# Nanobody replacements against a DUF4340 domain-containing protein

The target is a DUF4340 domain-containing protein from Burkholderiales: MTDNGSVVLLNDDGTWRYISNESDKGNTPIAINKGLFQKADNQTFQVKSGRNKSAVWLDPRKWIFQKPDTGTSPAEYRFQLKTGDLYGMLITEQIEVELERLPQLAFEMLRRTAPNARVVSQEYRVVNDYKIVKMRIDATVQGINLSYIGYYTSDKSGSTQFLIYTASNLVDKITPDIDEFLNGLTRQK

The starting binder is a nanobody, numbered sequentially along its chain: QVQLQESGGGLVQPGGSLTLSCAASGYTLNILAMGWFRQAPGKENEGVAAIFRKSGTTTYADSVKGRFTISRDNAKDTVYLRMNSLKPEDTAIYYCASMSSDNPFNLKWKYWGQGTQVTVSS

Modelled complex:
């Protein structure tokens, strides 16, 4: 057993494994991106969480949103770009979770159905004045190469995962749409 | 809440061609991708081809690359599989499936058609 701050994950087959090297020693910091990350002016419609204080600004000309059927999804809201294969979710819980733990939980969930999933990158950002972790996960899911890119944040009102997923080979082409969408994450007044 | 209807199967000689169709109906907003699968007697179900609903990005099994083409007609919510240069080993029941975008942590081929038989006799 590695005892240098290793994290143990539950594999899809019910076995345990140790997380790879980026958190082995607990002294490898997640990078801080000090850039300016703000809602865009064209994002004029706000979707408010009913579960916690999170909200999302959208461009209503570009995006559709809806509530999933009860019990069919962890998401409070789903989103879809009208003109492409960019899909989003707002997942809200009323329980506060440590900021660094939230991305780990999301990764564990995905590995249950995609055991080859891997974390491509993580970084801290301040988005609309909120501290978040940005994380990208690449996975092959049922024969399709997908990328999951999300913002993870938590406060006294609960925890929030705001993410997109799309074909891995589309990510570079649609990065501006991804960035605009994710930077719509805000807090209700 | 998505229904899938295949058509176009049949009997064909080696080297021949067939085109399968799969029409989707119901709540199609949630469809991330559509795909074709096949199952030969005594074998496991295998993926053949898939296409993302809006971008048209495709993937193929190695065994069919260069012979099969997946395409879409979004106006009809229909996906096609053009199968050329058919071989006896392509004999199988072909199924259409759709991958739902509902749960990013448990994406799967959620809705399936009834299947259509393709027989390549030699």
């Amino acid at each position: 057993m590695t005892d240098n701050g290793s994290v143990v994950l539950l594999n899809d087959d019910g076995t345990w494994r140790y997380i790879s090297n980026e958190s082995d020693k607990g002294n490898t910091p997640i990078a801080i991106n000090k850039g300016l990350f703000q809602k865009a002016d064209n994002q004029t419609f706000q979707v408010k969480s009913g579960r916690n204080k999170s909200a999302v600004w959208l461009d209503p000309r570009k995006w559709i949103f809806q509530k999933p059927d009860t019990g069919t999804s962890p998401a409070e809201y789903r989103f879809q770009l009208k003109t492409g294969d960019l899909y989003g979710m707002l997942i809200t819980e009323q329980i506060e979770v440590e900021l660094e733990r939230l991305p780990q939980l999301a990764f564990e969930m995905l590995r249950r159905t995609a055991p080859n999933a891997r974390v491509v990158s993580q970084e801290y950002r301040v988005v609309n004045d909120y501290k978040i972790v940005k994380m990208r996960i690449d996975a092959t899911v049922q024969g399709i190469n997908l990328s999951y890119i999300g913002y993870y944040t938590s406060d006294k009102s609960g925890s929030t995962q705001f993410l997109i997923y799309t074909a891995s080979n589309l990510v570079d082409k649609i990065t501006p749409d991804i960035d605009e969408f994710l930077n719509g994450l805000t807090r209700q007044k | 809440q998505v229904q899938l209807q295949e058509s176009g199967g049949g009997l064909v000689q080696p080297g021949g061609s067939l085109t399968l169709s799969c029409a989707a109906s119901g709540y199609t907003l949630n469809i991330l991708a559509m795909g074709w699968f096949r199952q030969a007697p005594g074998k496991e179900n295998e993926g053949v081809a898939a296409i993302f609903r809006k971008s048209g990005t495709t993937t193929y099994a190695d065994s069919v690359k260069g012979r099969f083409t997946i395409s879409r007609d979004n106006a009809k919510d229909t996906v096609y599989l053009r199968m050329n240069s058919l071989k006896p080993e392509d004999t199988a029941i072909y199924y259409c499936a759709s991958m739902s975008s509902d749960n990013p942590f448990n994406l799967k081929w959620k809705y399936w058609g009834q299947g259509t038989q393709v027989t390549v006799s030699s």

All structures and binding outcomes here come from computation, and none has been measured.

## 1. Position 30 in CDR1

Is predicted binding to the target lower or higher after p.Asn30His?

Neither; it is essentially the same. The binder's Asn30 hydrogen-bonds to target Arg78, whereas histidine only grazes Arg78 and Gln66. That bond appears to contribute little, and the starting design remains the baseline.

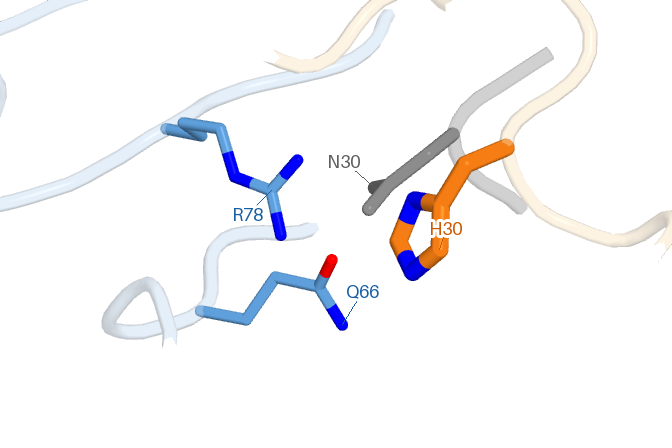
The p.Asn30His replacement beside target Gln66 and Arg78, with the old side chain gray, the new one orange and target residues blue. These views use one predicted model apiece and draw its polar contacts as dashes; the text counts only contacts that most of the models share.

## 2. Position 33 in CDR1

How does predicted affinity change with p.Ala33Val?

It rises. Alanine scarcely reaches target Ile144, while the larger, branched valine rests against it. Filling a small gap between nonpolar surfaces probably explains the gain. This variant becomes the baseline.

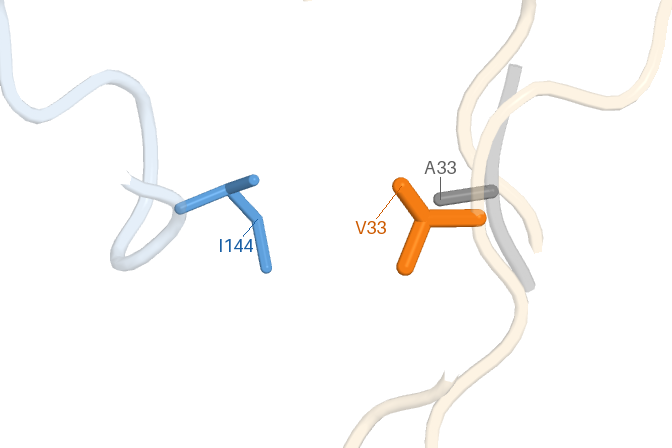
The p.Ala33Val replacement beside target Ile144.

## 3. Position 105 in CDR3

Is binding expected to get worse or better with p.Phe105Asn?

Worse, most likely. The binder's phenylalanine nestles against target Pro74, Ile91, Leu110 and Leu163. Asparagine keeps the backbone hydrogen bond to target Thr113 but loses all that packing, suggesting that a small polar side chain cannot fill this hydrophobic pocket. The baseline keeps Phe105.

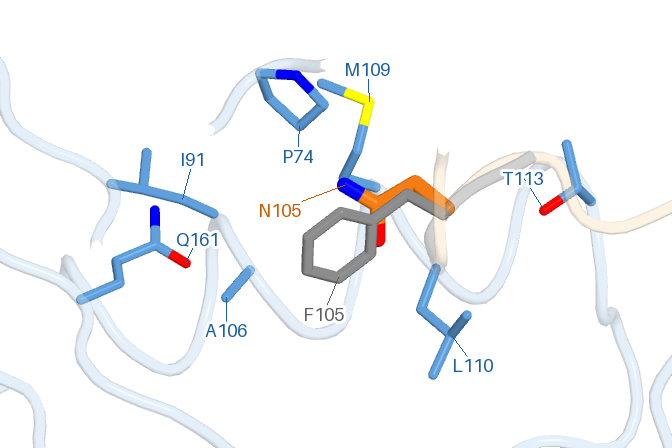
The p.Phe105Asn replacement among target Pro74, Ile91, Leu110 and Thr113.

## 4. Position 106 in CDR3

Which way does modelled affinity move with p.Asn106Asp?

Nowhere; it stays put. The binder's asparagine leans on target Thr113, and the similarly sized but negatively charged aspartate only brushes it. Neither the looser contact nor the charge seems to matter much. Asn106 stays.

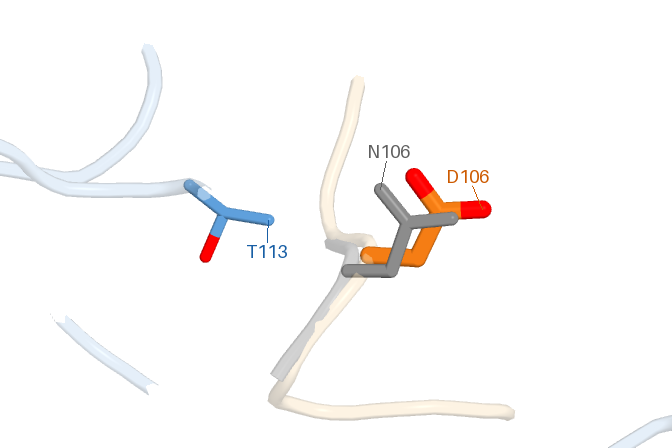
The p.Asn106Asp replacement beside target Thr113.

## 5. Position 29 in CDR1

Does p.Leu29Pro lower or raise predicted binding?

It leaves it about the same. Leucine makes only glancing contact with target Gln66 and Gln80, and proline makes no lasting contact with the target. There was apparently little to lose at this edge of the interface. The baseline is unchanged.

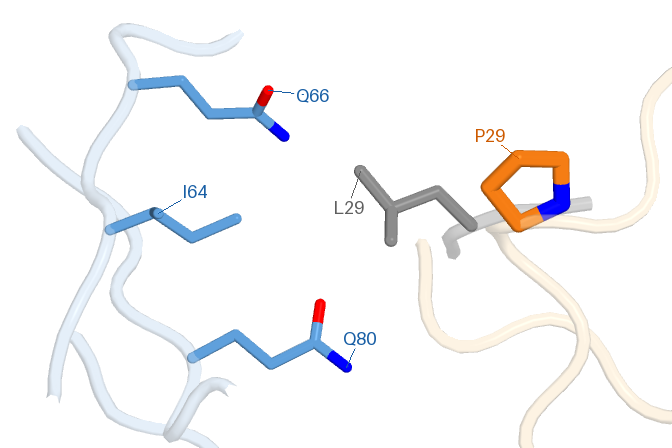
The p.Leu29Pro replacement near target Ile64, Gln66 and Gln80.

## 6. Position 105 in CDR3

What change in predicted affinity results from p.Phe105Tyr?

Predicted affinity rises. The ring gives up packing with target Pro74, Ile91 and Leu163 and now lies against the target's helical residues Ala106, Met109 and Leu110. The backbone bond to target Thr113 persists, and a hydrogen bond to target Gln161 appears.

Tyrosine plausibly suits the pocket because it keeps an aromatic ring while offering a hydroxyl to a polar neighbor. Tyr105 joins Val33 in the baseline.

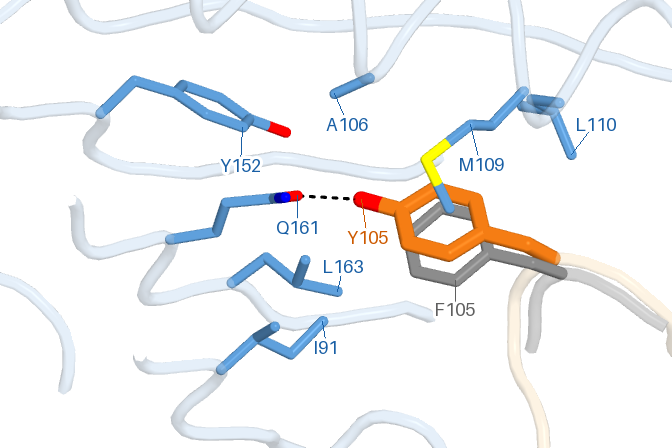
The p.Phe105Tyr replacement among target Ile91, Ala106, Met109, Leu110 and Gln161.

## 7. Position 57 in CDR2

Does modelled binding get worse or better with the p.Thr57Tyr variant?

Most likely neither. Threonine only skims target Asn169 and Leu170, while tyrosine packs against Asn169 and hydrogen-bonds to it. Elsewhere, binder Lys54 gains a hydrogen bond to target Gln80, and binder Leu107 loses contact with target Val141. The gains may be small or offset by the loss. Thr57 stays in the baseline.

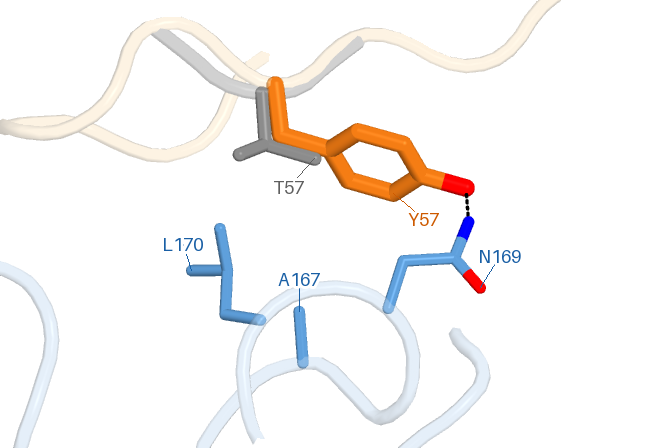
The p.Thr57Tyr replacement near target Ala167, Asn169 and Leu170.

## 8. Position 101 in CDR3

In which direction does p.Ser101Thr move predicted affinity?

In neither. Like serine, threonine sits against target Tyr87 and makes a backbone hydrogen bond to target Tyr165, so its extra methyl group seems tolerated but unhelpful. Binder Lys54 again picks up a bond to target Gln80, without evident benefit. The baseline keeps Ser101.

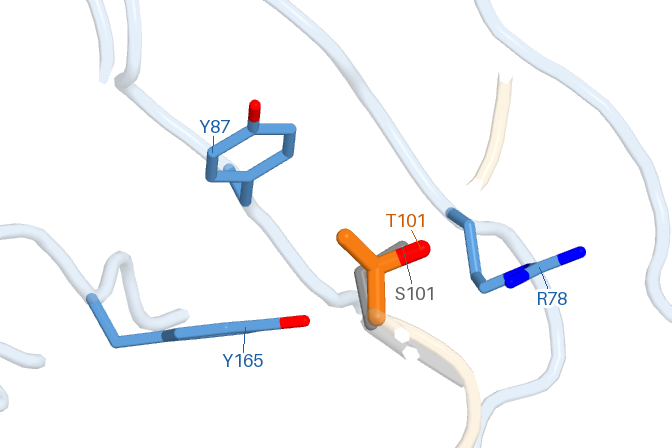
The p.Ser101Thr replacement near target Arg78, Tyr87 and Tyr165.

## 9. Positions 54 and 57 in CDR2

Is predicted binding lower or higher after p.Lys54Gly + p.Thr57Val?

Higher. Lysine packs against target Gly84 and hydrogen-bonds to target Asp85 and the backbone of Lys82, whereas glycine only grazes Gly84, Asp85 and Tyr87. Valine swaps threonine's faint contact with target Asn169 and Leu170 for packing on Ala167. Binder Leu107 loses contact with target Val141.

Glycine may let the loop settle more comfortably, and valine's nonpolar surface may suit the alanine, but neither replacement is tested alone. Both enter the baseline.

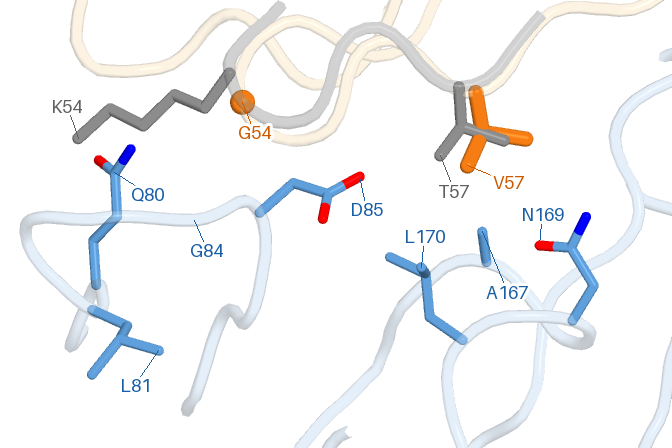
The p.Lys54Gly + p.Thr57Val replacements near target Gly84, Asp85, Ala167, Asn169 and Leu170.

## 10. Position 57 in CDR2 and position 102 in CDR3

What happens to predicted affinity with p.Val57Leu + p.Asp102Glu?

It falls. Leucine packs on target Asn169, where valine packed on Ala167. Glutamate keeps aspartate's backbone bond to target Ser73 but loses the salt bridge with target Arg78, despite carrying the same charge. Binder Met99 also loses contact with target Gln142.

Either longer side chain could fit poorly, and this variant cannot separate their effects. The baseline stands.

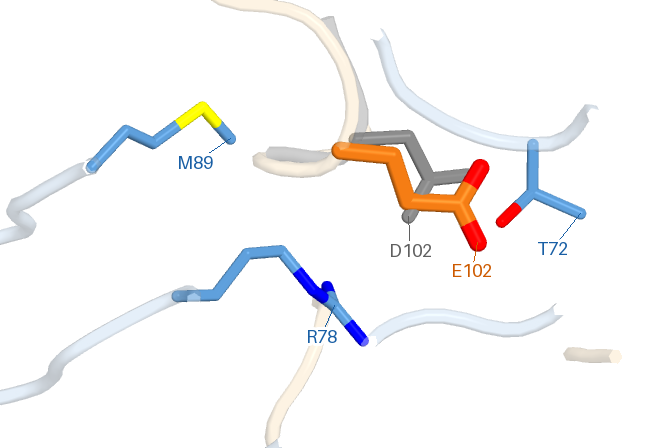
The p.Asp102Glu replacement near target Thr72, Arg78 and Met89.

## 11. Position 102 in CDR3

Is binding predicted to worsen or improve with p.Asp102Ser?

Most likely neither. Serine retains the backbone bond to target Ser73 and gives up the salt bridge with target Arg78. The bridge therefore looks dispensable, perhaps because water competes for both charges, and its loss alone is unlikely to explain the previous variant's decline. Asp102 stays.

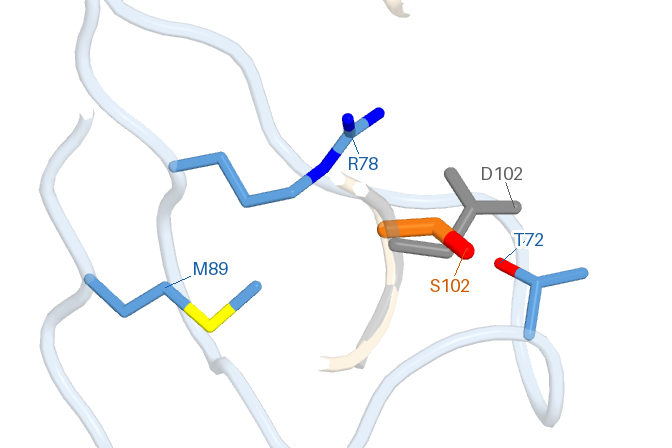
The p.Asp102Ser replacement near target Thr72, Arg78 and Met89.

## 12. Position 105 in CDR3

Which way does computed affinity move with p.Tyr105Pro?

Downward. Tyrosine's packing with target Ala106, Met109 and Leu110 disappears, along with its bonds to Thr113 and Gln161. Proline instead lies against target Pro74 and Met89, with a backbone bond to Tyr148.

Other binder residues shift too. Pro104 takes over from Asp102 in bonding to target Ser73, Ser101 loses its bond to target Tyr165, and Val57 leaves target Ala167. Proline is probably too short for the pocket and may also distort the loop. The baseline keeps Tyr105.

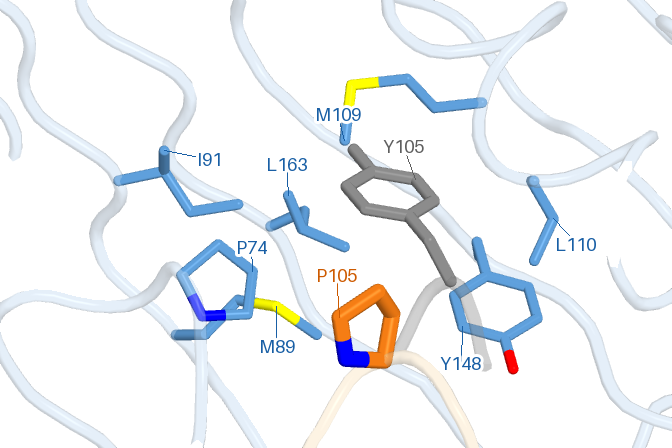
The p.Tyr105Pro replacement among target Pro74, Met89, Met109, Leu110 and Tyr148.

## 13. Position 52 in CDR2

Is modelled binding lower or higher after p.Phe52Arg?

Far lower. Phenylalanine covers target Asp85, Ile144, Leu146 and Ala167. With arginine, no reliable bound structure emerges, so its contacts cannot be described. A charged side chain probably suits this largely nonpolar patch badly, even with an aspartate nearby. Phe52 stays.

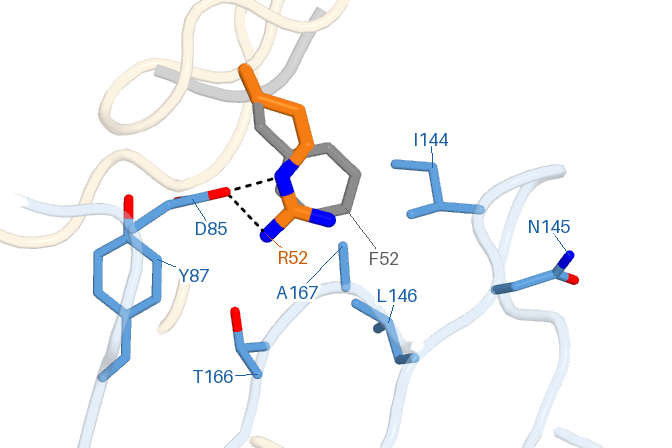
The p.Phe52Arg replacement near target Asp85, Ile144, Leu146 and Ala167.

## 14. Position 32 in CDR1

How does predicted affinity respond to p.Leu32Met?

It rises. Leucine rests on target Tyr87, while the longer, more flexible methionine reaches both Tyr87 and Tyr165. Sulfur-containing side chains often pack well against aromatic rings, which may explain the gain.

Binder Ser101 also regains packing on target Tyr87, although Val33 loses its packing on target Ile144 and Val57 on target Ala167. Met32 is carried into the baseline.

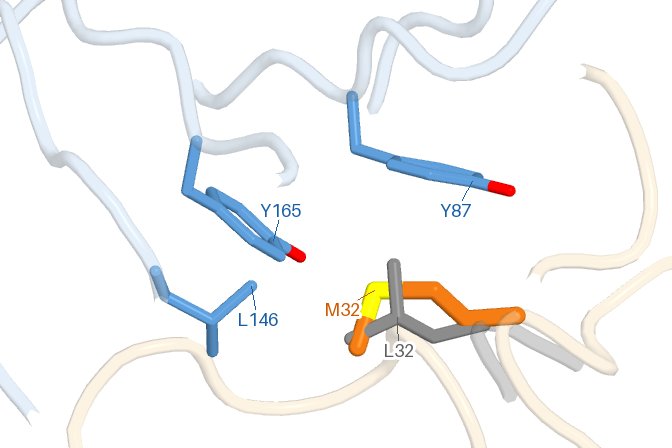
The p.Leu32Met replacement beside target Tyr87, Leu146 and Tyr165.

## 15. Position 52 in CDR2

Is binding expected to be worse or better with the p.Phe52Trp variant?

Most likely neither. Tryptophan keeps phenylalanine's contacts with target Asp85, Ile144, Leu146 and Ala167 and extends to Tyr87 and Thr166. Binder Leu107 gains packing on target Leu146, and binder Trp109 gains a backbone bond to target Gln142, which binder Met99 no longer packs against.

The patch seems to accept either aromatic ring without rewarding the larger one. The baseline retains Phe52.

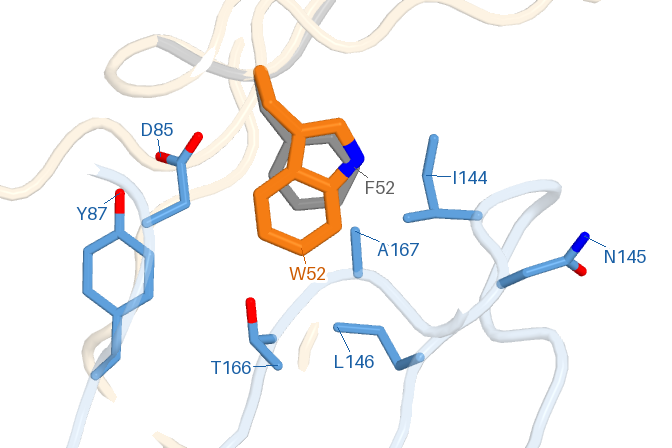
The p.Phe52Trp replacement among target Asp85, Tyr87, Ile144, Leu146, Thr166 and Ala167.

## 16. Position 105 in CDR3

Now that the baseline carries Met32, where does predicted affinity go with p.Tyr105Pro?

Downward again. This time proline keeps the backbone bond to target Thr113, but tyrosine's packing on target Met109 and Leu110 and its bond to Gln161 are lost. As with asparagine, the backbone bond seems unable to make up for an unfilled pocket. Tyr105 stays.

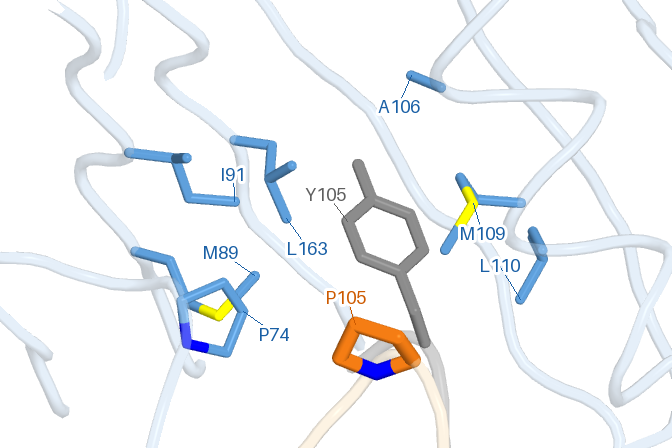
The p.Tyr105Pro replacement near target Pro74, Ile91, Met109 and Leu110.

## 17. Position 30 in CDR1 and position 101 in CDR3

Does p.Asn30Tyr + p.Ser101Asp lower or raise predicted binding?

Neither; it is essentially the same. Tyrosine trades asparagine's hydrogen bond to target Arg78 for one to Gln66, and packs against both residues. Aspartate keeps serine's contacts with target Tyr87 and Tyr165, adding packing on Tyr165 and a salt bridge with Arg78. Binder Pro104 loses packing on target Tyr148.

The new polar contacts may only repay the cost of shedding water, or the replacements may offset each other. Neither is kept.

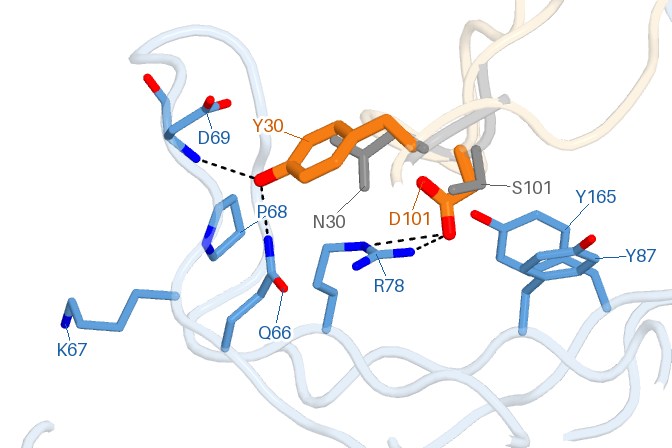
The p.Asn30Tyr + p.Ser101Asp replacements near target Gln66, Arg78, Tyr87 and Tyr165.

## 18. Position 52 in CDR2 and position 107 in CDR3

What change in predicted affinity follows p.Phe52Trp + p.Leu107Trp?

Predicted affinity falls sharply. Binder Trp52 makes the same contacts as in variant 15. Where leucine packs only on target Tyr165, Trp107 also reaches Val141, Leu146 and Tyr148, and hydrogen-bonds to Tyr148. Binder Trp109 again gains a backbone bond to target Gln142, while binder Met99 loses its packing there.

Because p.Phe52Trp alone changes little, suspicion falls on Trp107 or on the combination. The contacts do not explain the drop, though crowding around target Leu146 is possible. The baseline is unchanged.

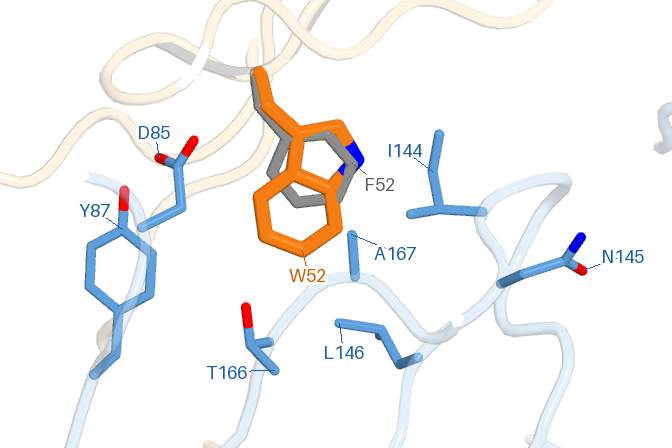
The p.Phe52Trp replacement near target Tyr87, Ile144, Leu146 and Ala167, with the old binder laid onto the new pose.

## The final design

The best design overall is variant 14, which carries p.Leu32Met + p.Ala33Val + p.Lys54Gly + p.Thr57Val + p.Phe105Tyr. It is predicted to bind far better than the starting nanobody, and its interface is modelled with confidence.

Its sequence is: QVQLQESGGGLVQPGGSLTLSCAASGYTLNIMVMGWFRQAPGKENEGVAAIFRGSGVTTYADSVKGRFTISRDNAKDTVYLRMNSLKPEDTAIYYCASMSSDNPYNLKWKYWGQGTQVTVSS

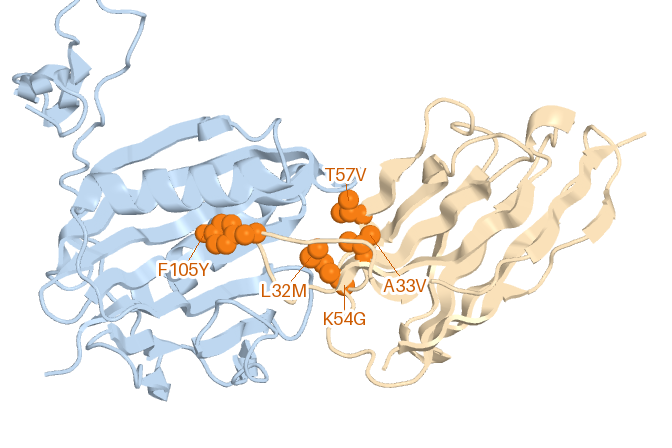
The whole final complex, with the target pale blue, the binder pale orange and side chains that differ from the start as orange spheres.

## What this target wants from a binder

The predictions favor aromatic side chains at binder positions 52 and 105. At 52, phenylalanine or tryptophan covers target Ile144, Leu146 and Ala167. At 105, tyrosine does best of the residues tried, packing on target Met109 and Leu110 while bonding to Gln161.

Around these anchors, they favor methionine at binder position 32, against target Tyr87 and Tyr165, and valine at 33, although its packing on target Ile144 does not persist. Gly54 and Val57 are favored as a pair, with the final model placing them against target Asp85 and Leu170, respectively. Binder Ser55, Met99, Asn103, Pro104 and Trp109 also contact the target, but their importance is untested.

Binder positions 29, 30, 101 and 106 tolerate the replacements tried, as does 102 with serine, and extra polar contacts around target Arg78 bring no predicted gain. The predictions argue against arginine at 52, asparagine or proline at 105, Leu57 combined with Glu102, and tryptophans at both 52 and 107.